Interviewer: The target is tRNA-splicing endonuclease (endA) from Methanosarcina mazei.

Target sequence: MNLLKTQLKGDRVLAGKEAVAELYKTGYFGRPKDDGLELSLVEAAYLQSRGKLDIELEGKLLGFRAFFEQASLRQQNFELKYIVYKDLKERGYYVQPSAADFRVYPRGSHPGKSAAKIFVHVLSERQPLSVKLLQESVASAENVHKQFILAVVDEESDLTFYEIKSASPKGEMPEPFPAVKADATFLEDRVIAWDAEASGALYSRGFYGKMLDPERLQLSLVESLYLFSRGVIVVRDRKGKIFSFDEFVEKASEIEGSFLRKYSAYKALRDSGHVVKTGFKFGTHFRVYRKVESIEKIPHSEYLVNVIPEDYEFRLPVMSGAVRLANSVRKRMLFAVEKGEEVEYLDIGRVKM

Starting minibinder: SPEVQEEIQKLLKEIQDLAKRAQEMGDPRAARLVQFLARGIKLLLERLLETGDELLLELAKQWIKRLEQRVKQLEQQAEEG

Predicted complex (target, then binder):
């Protein structure tokens, strides 16, 4: 048998100069060195499984099982990385392993033709995903003009790929504060605006709330605080006393979990020219419209939005469910990350590799 | 109006001073709350400049007074802790 002989050393597999011609020049496996070819553990396992090389450790030939067990001890998440590497190779991609995970060439390209354009990070469905680390990873990829893809391995070793991008959604609504002032009352868990003319203008021109009857407008708490903060409505308690911001926020927070965080995203989306409505029917905080011209003919919303704190950890099955639902109704799924008074957006979508 | 503009600048200074007092307490949650409330009042004053609606001036004065009471309460709690 005329297989390439290689040596397992640390977290690498070393081959002689002949491997450069047989593996690197033909398939772009490994990294050429002055005295041969250096293979990552996933590349070596893949090539061994295809009968392309033999691997020795301290003079002993390792079968696939023995090598796989050695690689597992030498590299964190080796099993997950191997599953993803093998899948991408079988799909026809050129893949360069790195310390971070994989750099992948788009279809129709390879290392001799262009730079890798895709960064792939590997996780198990059981592992938490820090939003902070995710934002850092996405930013690093975007700073060098690379696409960021998360490869999630489920318990049956099936793969799901997500593209994750920073987003800056912009709406097309003009500044929609009608020149009106409405007297409103905080009742139970919502706010009622009483003035028929102002209520009609807020509803039909600003697309706030829902008409309770032809004369009265029912507002959500985030809608109410937004309008209240701009002096468009005056909000009173049942005794007629005008709320302060502090009092409103305090009462709203007792009623609605994460009220201030949800409000920060509501305000950011409205300020950037969107119409923003509850996403309850979709299991999200908001559904968001780029433009609405008429209450009589409301278009489909473009985004579903969930608001999360900056220290959030995704549970991947939950993230997957939200993304799948958004895709099934032809919307983009945005996660609005609250950072103090600022909001940053992640656009997460399922992609096929 | 020049008199309204002068009063708005005076109120903005008061808001800035209250936000600074909140930061000096060394409690990030209190500072963030006060900054959020102060920004809300600032936006109200900006709307006043755009519209001339005198109710907004009265609301801003009421909200600043409430904010000052809140800052004093937070300062007292910080001294006790």
């Amino acid at each position: 048998m005329n297989l390439l002989k290689t040596q397992l050393k640390g977290d690498r597999v070393l081959a002689g100069k002949e491997a450069v011609a047989e593996l690197y020049k033909t398939g772009y496996f490994g990294r050429p060195k002055d005295d041969g070819l250096e293979l990552s553990l996933v590349e070596a396992a893949y090539l061994q499984s295809r009968g392309k090389l033999d691997i020795e450790l301290e003079g002993k030939l390792l079968g696939f099982r023995a090598f796989f067990e050695q690689a597992s001890l030498r590299q964190q998440n080796f099993e997950l990385k191997y599953i993803v590497y093998k899948d991408l190779k079988e799909r026809g991609y050129y893949v360069q392993p790195s310390a971070a995970d994989f750099r992948v060439y788009p279809r129709g390209s390879h290392p001799g033709k262009s730079a890798a354009k895709i960064f792939v990070h590997v996780l198990s469905e059981r592992q938490p995903l820090s939003v902070k680390l995710l934002q850092e990873s996405v930013a690093s990829a975007e700073n060098v003009h690379k696409q960021f893809i998360l490869a999630v391995v489920d318990e049956e070793s099936d793969l799901t790929f997500y593209e994750i991008k920073s987003a800056s959604p912009k709406g097309e609504m003009p500044e929609p504060f009608p020149a009106v002032k409405a007297d409103a009352t905080f009742l139970e868990d919502r706010v009622i605006a009483w003035d028929a003319e102002a209520s009609g203008a807020l509803y039909s021109r600003g697309f706030y709330g829902k008409m309770l009857d032809p004369e009265r407008l029912q507002l959500s708490l985030v809608e109410s605080l937004y309008l209240f903060s701009r002096g468009v409505i005056v909000v009173r308690d049942r005794k007629g006393k005008i709320f302060s911001f502090d009092e409103f926020v305090e009462k709203a927070s007792e009623i609605e979990g994460s009220f201030l965080r949800k409000y920060s995203a509501y305000k950011a989306l409205r300020d950037s020219g969107h119409v923003v409505k509850t996403g309850f029917k979709f299991g999200t905080h908001f559904r968001v419209y780029r433009k609405v011209e008429s209450i009589e003919k409301i278009p489909h919303s473009e985004y579903l939005v969930n608001v999360i704190p900056e220290d959030y950890e995704f549970r991947l099955p939950v993230m997957s469910g939200a993304v799948r639902l958004a895709n099934s109704v032809r919307k983009r799924m945005l996660f609005a990350v609250e950072k103090g008074e600022e909001v940053e957006y992640l656009d997460i979508g399922r992609v096929k590799m | 109006s020049p008199e309204v503009q002068e009063e708005i600048q005076k109120l903005l200074k008061e808001i800035q001073d209250l936000a600074k007092r909140a930061q000096e307490m060394g409690d990030p949650r209190a500072a963030r709350l006060v900054q959020f409330l102060a920004r809300g009042i600032k936006l109200l004053l900006e709307r006043l400049l755009e519209t001339g609606d005198e109710l907004l001036l009265e609301l801003a004065k009421q909200w600043i007074k409430r904010l000052e009471q809140r800052v004093k309460q937070l300062e007292q709690q910080a001294e006790e802790g």

Designer: All structures and outcomes here are a model's predictions, plausible but untested by experiment.

Interviewer: What does Q35->K + L37->N + L55->R + L59->M do to the binder?

Designer: It ranks as poorly as the starting design, which stays the baseline. The replacements make helices 2 and 3 more polar and more positive, but neither design has a reliable placement on the target.

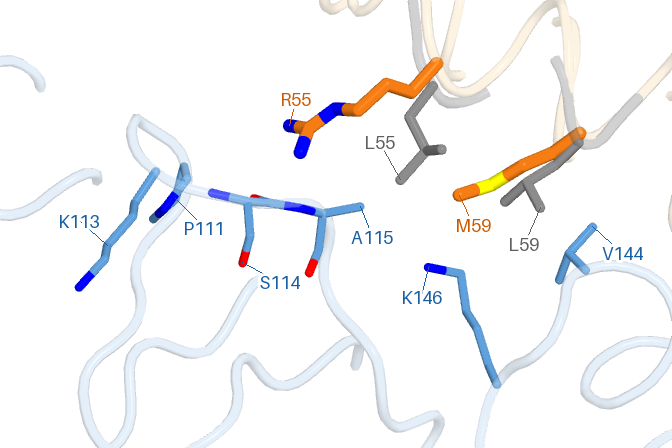
L55->R + L59->M near target K113, V144 and K146, with the old binder overlaid on the new pose, old side chains gray, new ones orange and target residues blue. Here and below, any dashes link polar atoms that lie close in one sampled model; the text follows the consensus of the predictions, so the two can differ.

Interviewer: What about G40->V + W63->F?

Designer: Predicted binding is unchanged and still poor. Helix 2 gains a branched side chain and helix 3 gets a smaller aromatic one, yet the binder's position remains uncertain.

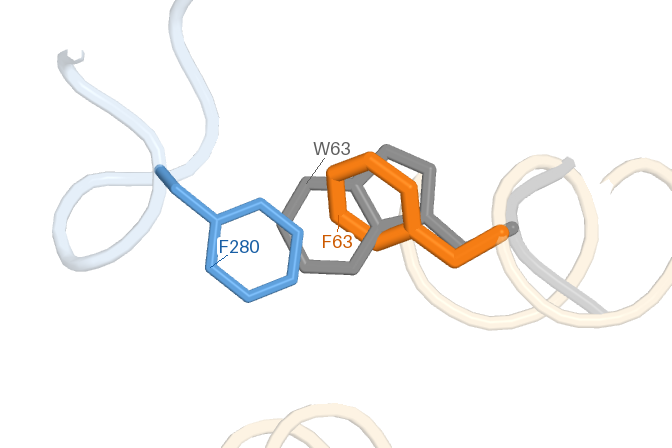
W63->F near target F280, with the binders overlaid.

Interviewer: And G40->I + L43->Y?

Designer: This mutant scores level with the baseline. Both replacements add bulk to helix 2 without producing contacts that can be trusted.

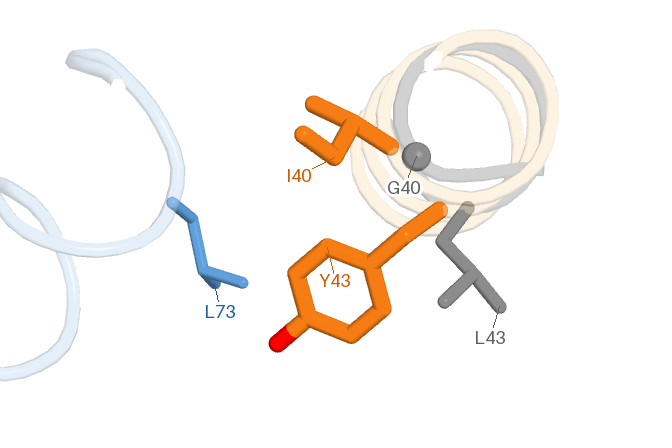
G40->I + L43->Y near target L73, with the binders overlaid.

Interviewer: How does R32->V + R47->W + W63->R fare?

Designer: It is an equally poor predicted binder. Helix 2 trades arginines for hydrophobic residues and helix 3 swaps a ring for a charge, but no convincing interface emerges.

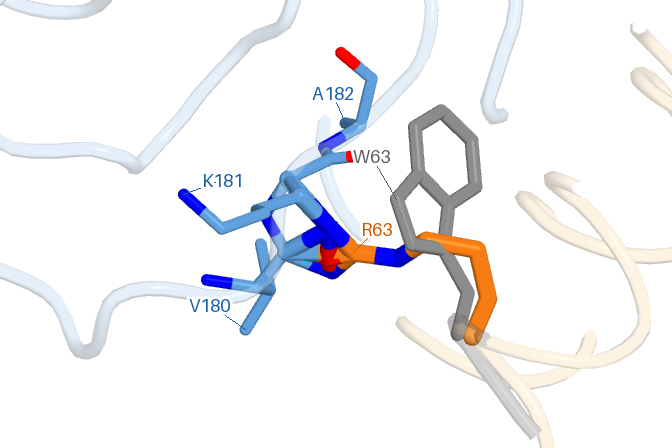
W63->R near target V180, K181 and A182, with the binders overlaid.

Interviewer: What happens with L37->I + G40->T + L44->F + W63->Y?

Designer: Predicted binding is greatly improved, and this becomes the baseline. The binder now settles around target F245, which every new side chain touches. On helix 2, I37 also meets target D246, T40 meets target S229, and F44 lies against target G231. From helix 3, Y63 reaches target F228 and S244. Enclosing a phenylalanine with branched and aromatic groups plausibly anchors the binder, though no single replacement can take the credit.

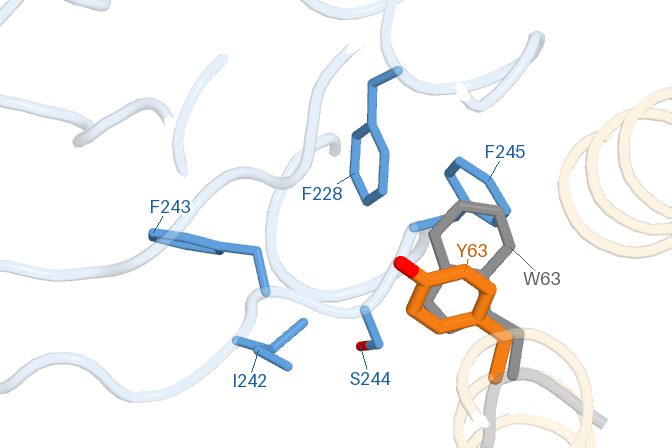
W63->Y beside target F228, I242, F243, S244 and F245.

Interviewer: What about L49->M + Y63->F?

Designer: It ranks far better, and both replacements carry forward. Binder position 49, on helix 2, has no lasting target contact in either form. F63 keeps the tyrosine's contacts with target F228, S244 and F245, so shedding the hydroxyl may suit this largely nonpolar spot, although that replacement isn't isolated. Binder F44 gains packing and a backbone hydrogen bond with target S229, binder R66 now hydrogen-bonds to target S244, and binder R47 no longer crowds the similarly charged target R230.

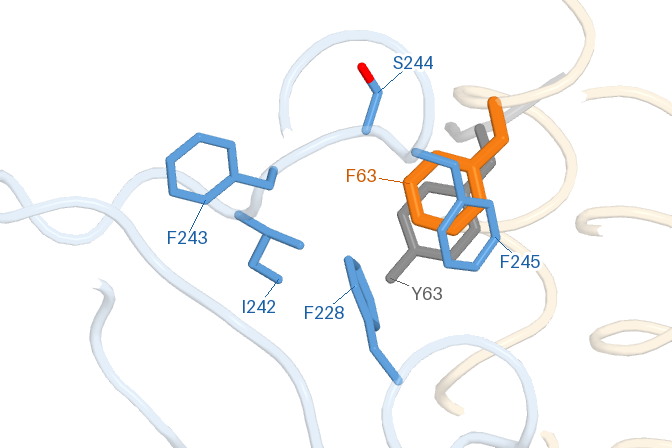
Y63->F beside target F228, I242, F243, S244 and F245.

Interviewer: And I37->L + T40->I?

Designer: That scores far below the baseline. Binder I37 and T40 both rest against target F245, and with them replaced the model cannot place the binder reliably. Altered shape around that ring may be responsible, but the two effects can't be separated here.

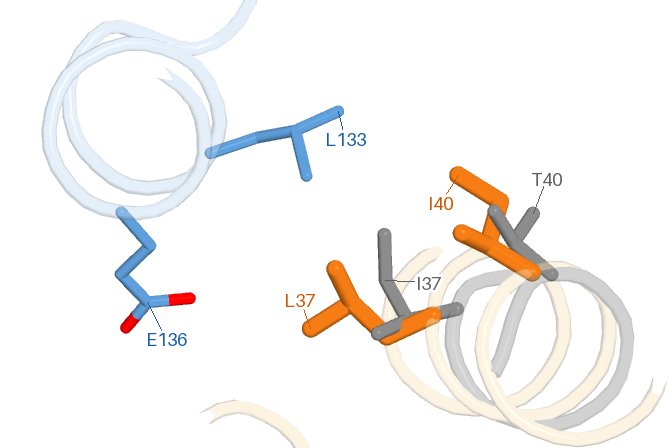
I37->L + T40->I near target L133 and E136, with the binders overlaid.

Interviewer: What does F36->Y do alone?

Designer: Predicted binding is sharply reduced. F36, on helix 2, nestles among target L225, V249, L260 and Y263, whereas the tyrosine mutant has no dependable pose. This hydrophobic pocket probably lacks the room or a hydrogen-bond partner for an added hydroxyl.

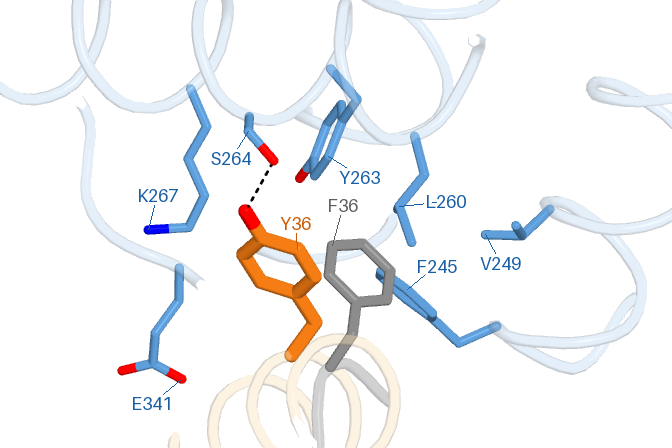
F36->Y with target F245, V249, L260 and Y263.

Interviewer: How about R39->H + D53->W?

Designer: It is a much poorer predicted binder. In the baseline, R39 on helix 2 forms a salt bridge with target E341, and loop residue D53 forms one with target K181. The mutant removes both charges and its placement becomes uncertain, suggesting that at least one pairing helps hold the binder in position.

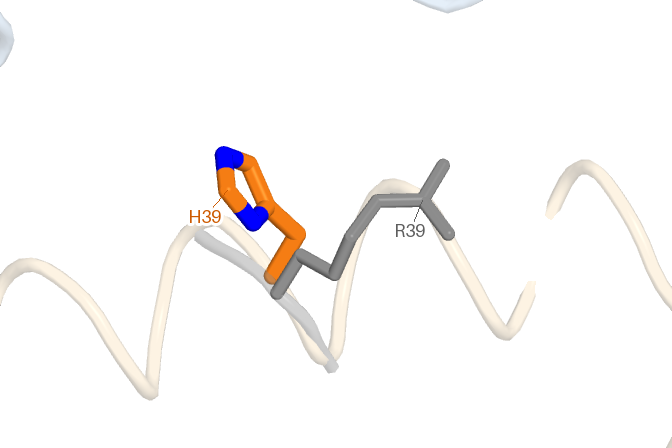
R39->H with the binders overlaid and no target residue near enough to draw.

Interviewer: And L55->F?

Designer: This ranks better and becomes the baseline. On helix 3, leucine only grazes target K181, while phenylalanine lies against both K181 and target I242. The larger ring seems to fill a gap, and the hydrocarbon stretch of a lysine offers a suitable surface for it.

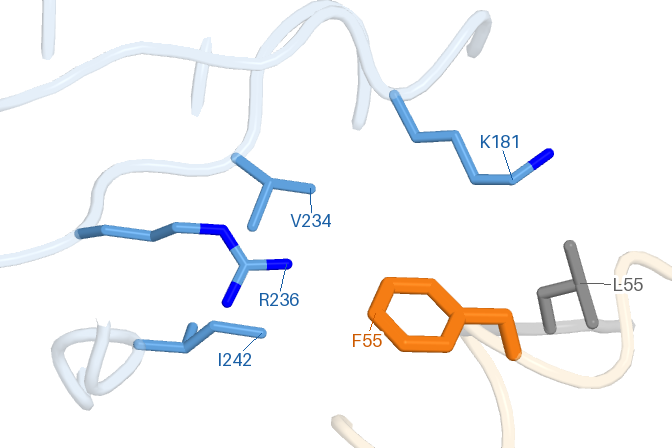
L55->F with target K181, V234, R236 and I242.

Interviewer: What comes of R39->L + T40->I?

Designer: It ranks far worse. The binder gives up the R39 salt bridge to target E341 and the small polar T40 beside target S229 and F245, and no trustworthy pose remains. Either replacement could contribute.

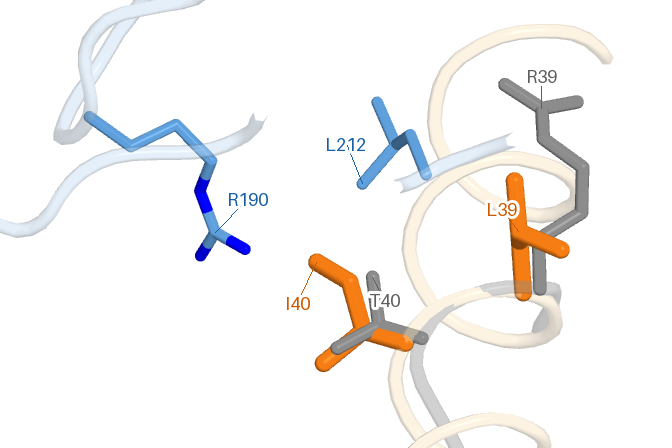
R39->L + T40->I near target R190 and L212, with the binders overlaid.

Interviewer: What about Q35->R + R39->L + L43->E?

Designer: It scores slightly above the baseline and takes its place. All three sit on helix 2. Where Q35 has no steady partner, R35 takes over the salt bridge to target E341, which L39 still touches. L43 simply leans on target R230, but E43 forms salt bridges with target R230 and K267, albeit near the negative target D271. Binder R32 also pairs with target E338. Losses may offset some of this, including binder T40's packing and binder F44's backbone hydrogen bond with target S229.

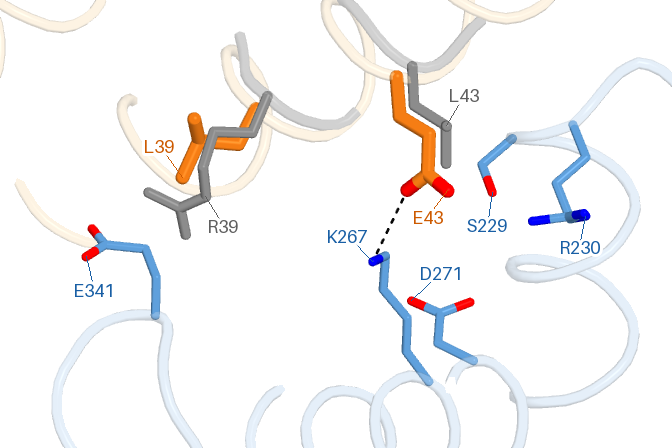
R39->L + L43->E with target S229, R230, K267, D271 and E341.

Interviewer: How does V4->F + L39->M + T40->I compare?

Designer: Predicted binding is essentially unchanged, so the baseline stays. Position 4, on helix 1, makes no steady target contact either way. Binder M39 leaves target E341 and only brushes target K267. Binder I40 keeps target F245 and adds target L225, while binder F36 loses its contact with L225, so gains and losses may cancel. Isoleucine at 40 is evidently tolerable in this setting.

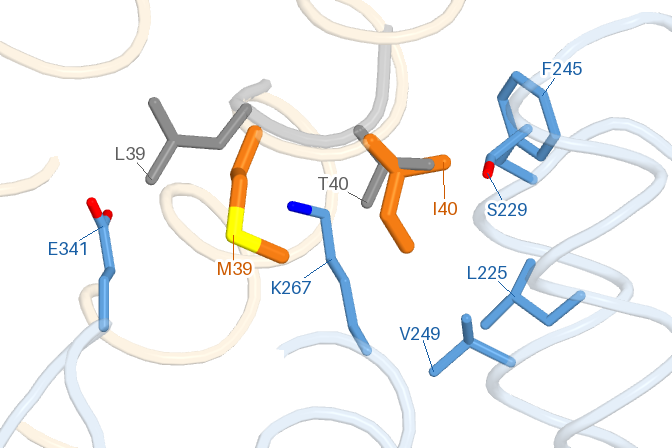
L39->M + T40->I with target L225, F245, K267 and E341.

Interviewer: And I37->L + L39->M?

Designer: This mutant ranks slightly worse. Binder position 37 still touches target F245, D246 and V249, and position 39 still touches target E341. The cost may be indirect, since binder R35 loses its salt bridge to E341 and binder R66 its hydrogen bond to target S244.

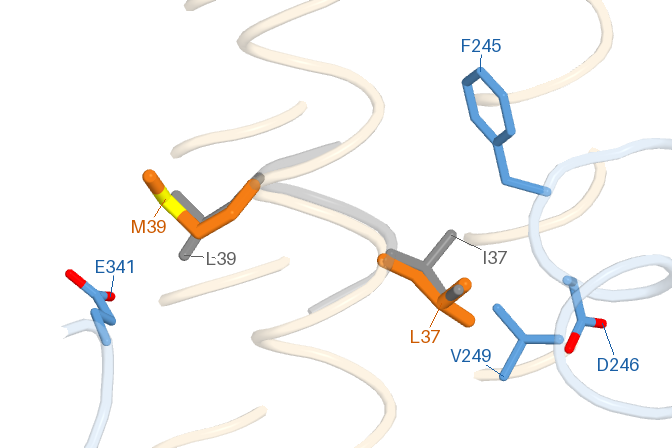
I37->L + L39->M with target F245, D246, V249 and E341.

Interviewer: What does L39->H + D53->R + R66->K give?

Designer: A far poorer predicted binder. H39 makes only glancing contact with target E341. In the binder's loop, R53 hydrogen-bonds to the backbone of target A179, V180 and G231 but forfeits the salt bridge to target K181. On helix 3, K66 keeps the bridge to target E247, loses arginine's bridge to target D246 and hydrogen bond to target S244, and sits near the positive target K241. Bridges to target E338, E341 and R230 also disappear, so widespread loss of charge pairing is a likely cause.

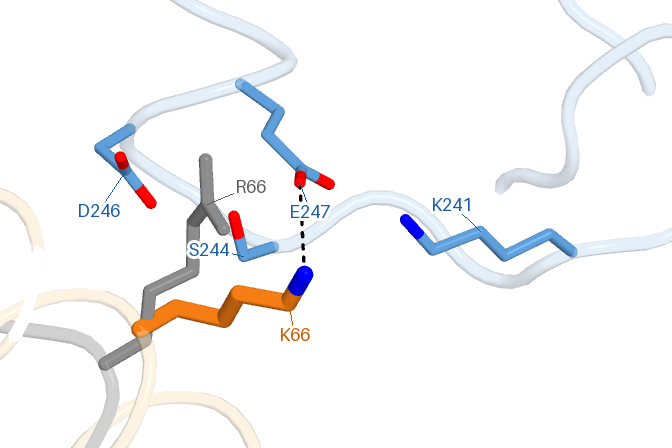
R66->K with target K241, S244, D246 and E247.

Interviewer: How about L33->I + I37->L + T40->I?

Designer: It ranks about even with the baseline and isn't kept. Along helix 2, position 33 stays at the fringe near target L260, L37 keeps isoleucine's partners, and I40 touches target L225 as well as F245. Binder F44 regains its backbone hydrogen bond to target S229 while binder F63 loses target F228, perhaps an even trade.

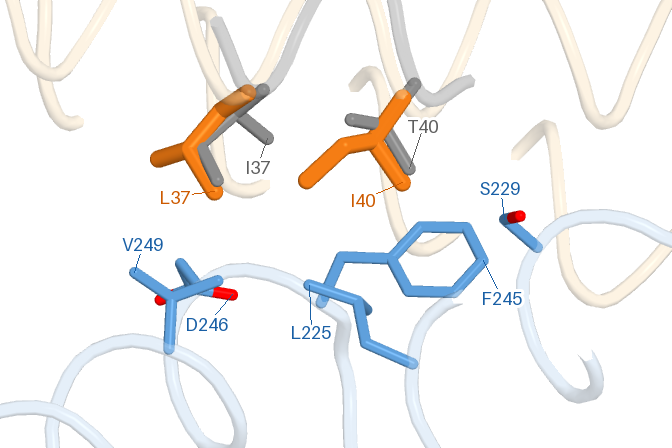
I37->L + T40->I with target L225, S229, F245, D246 and V249.

Interviewer: And I37->L by itself?

Designer: Predicted binding is reduced. Both side chains touch target F245, D246 and V249, so their own contacts don't explain the drop. Binder R66 loses its hydrogen bond to target S244 and salt bridge to D246, although binder F44 gains contacts. Leucine's different branching may shift how the helices sit.

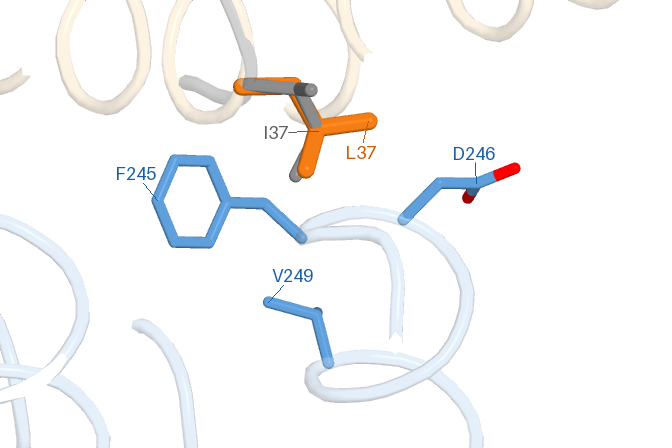
I37->L with target F245, D246 and V249.

Interviewer: Which design ranks best overall?

Designer: The one carrying Q35->R + L37->I + R39->L + G40->T + L43->E + L44->F + L49->M + L55->F + W63->F. It scores far above the start and has a confidently predicted interface.

Final sequence: SPEVQEEIQKLLKEIQDLAKRAQEMGDPRAARLVRFIALTIKEFLERLMETGDEFLLELAKQFIKRLEQRVKQLEQQAEEG

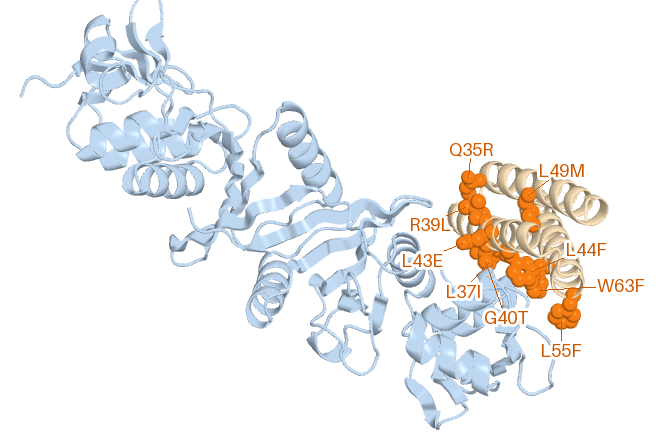
The final complex, with the target pale blue, the binder pale orange and side chains that differ from the start as orange spheres.

Interviewer: So what does this target want from a binder?

Designer: The predictions favor a mostly hydrophobic center, with binder I37, T40, I41, F44 and F63 surrounding target F245, and binder F36 in the pocket of target L225, V249, L260 and Y263. Isoleucine is preferred to leucine at 37. Phenylalanine suits 63 once the neighboring positions fit, and it outranks leucine at 55, against target K181 and I242.

Around that center, they favor complementary charges: binder R32 and R35 facing target E338 and E341, binder E43 facing target R230 and K267, binder D53 facing target K181, and binder R66 and R70 at the acidic patch of target D246 and E247.

They disfavor tyrosine at 36 and combinations that strip away those charge pairs. Arginine at 39 appears dispensable when R35 pairs with target E341 instead. Isoleucine at 40 depends on context, appearing in both much poorer and unchanged mutants, so threonine is the safer predicted choice.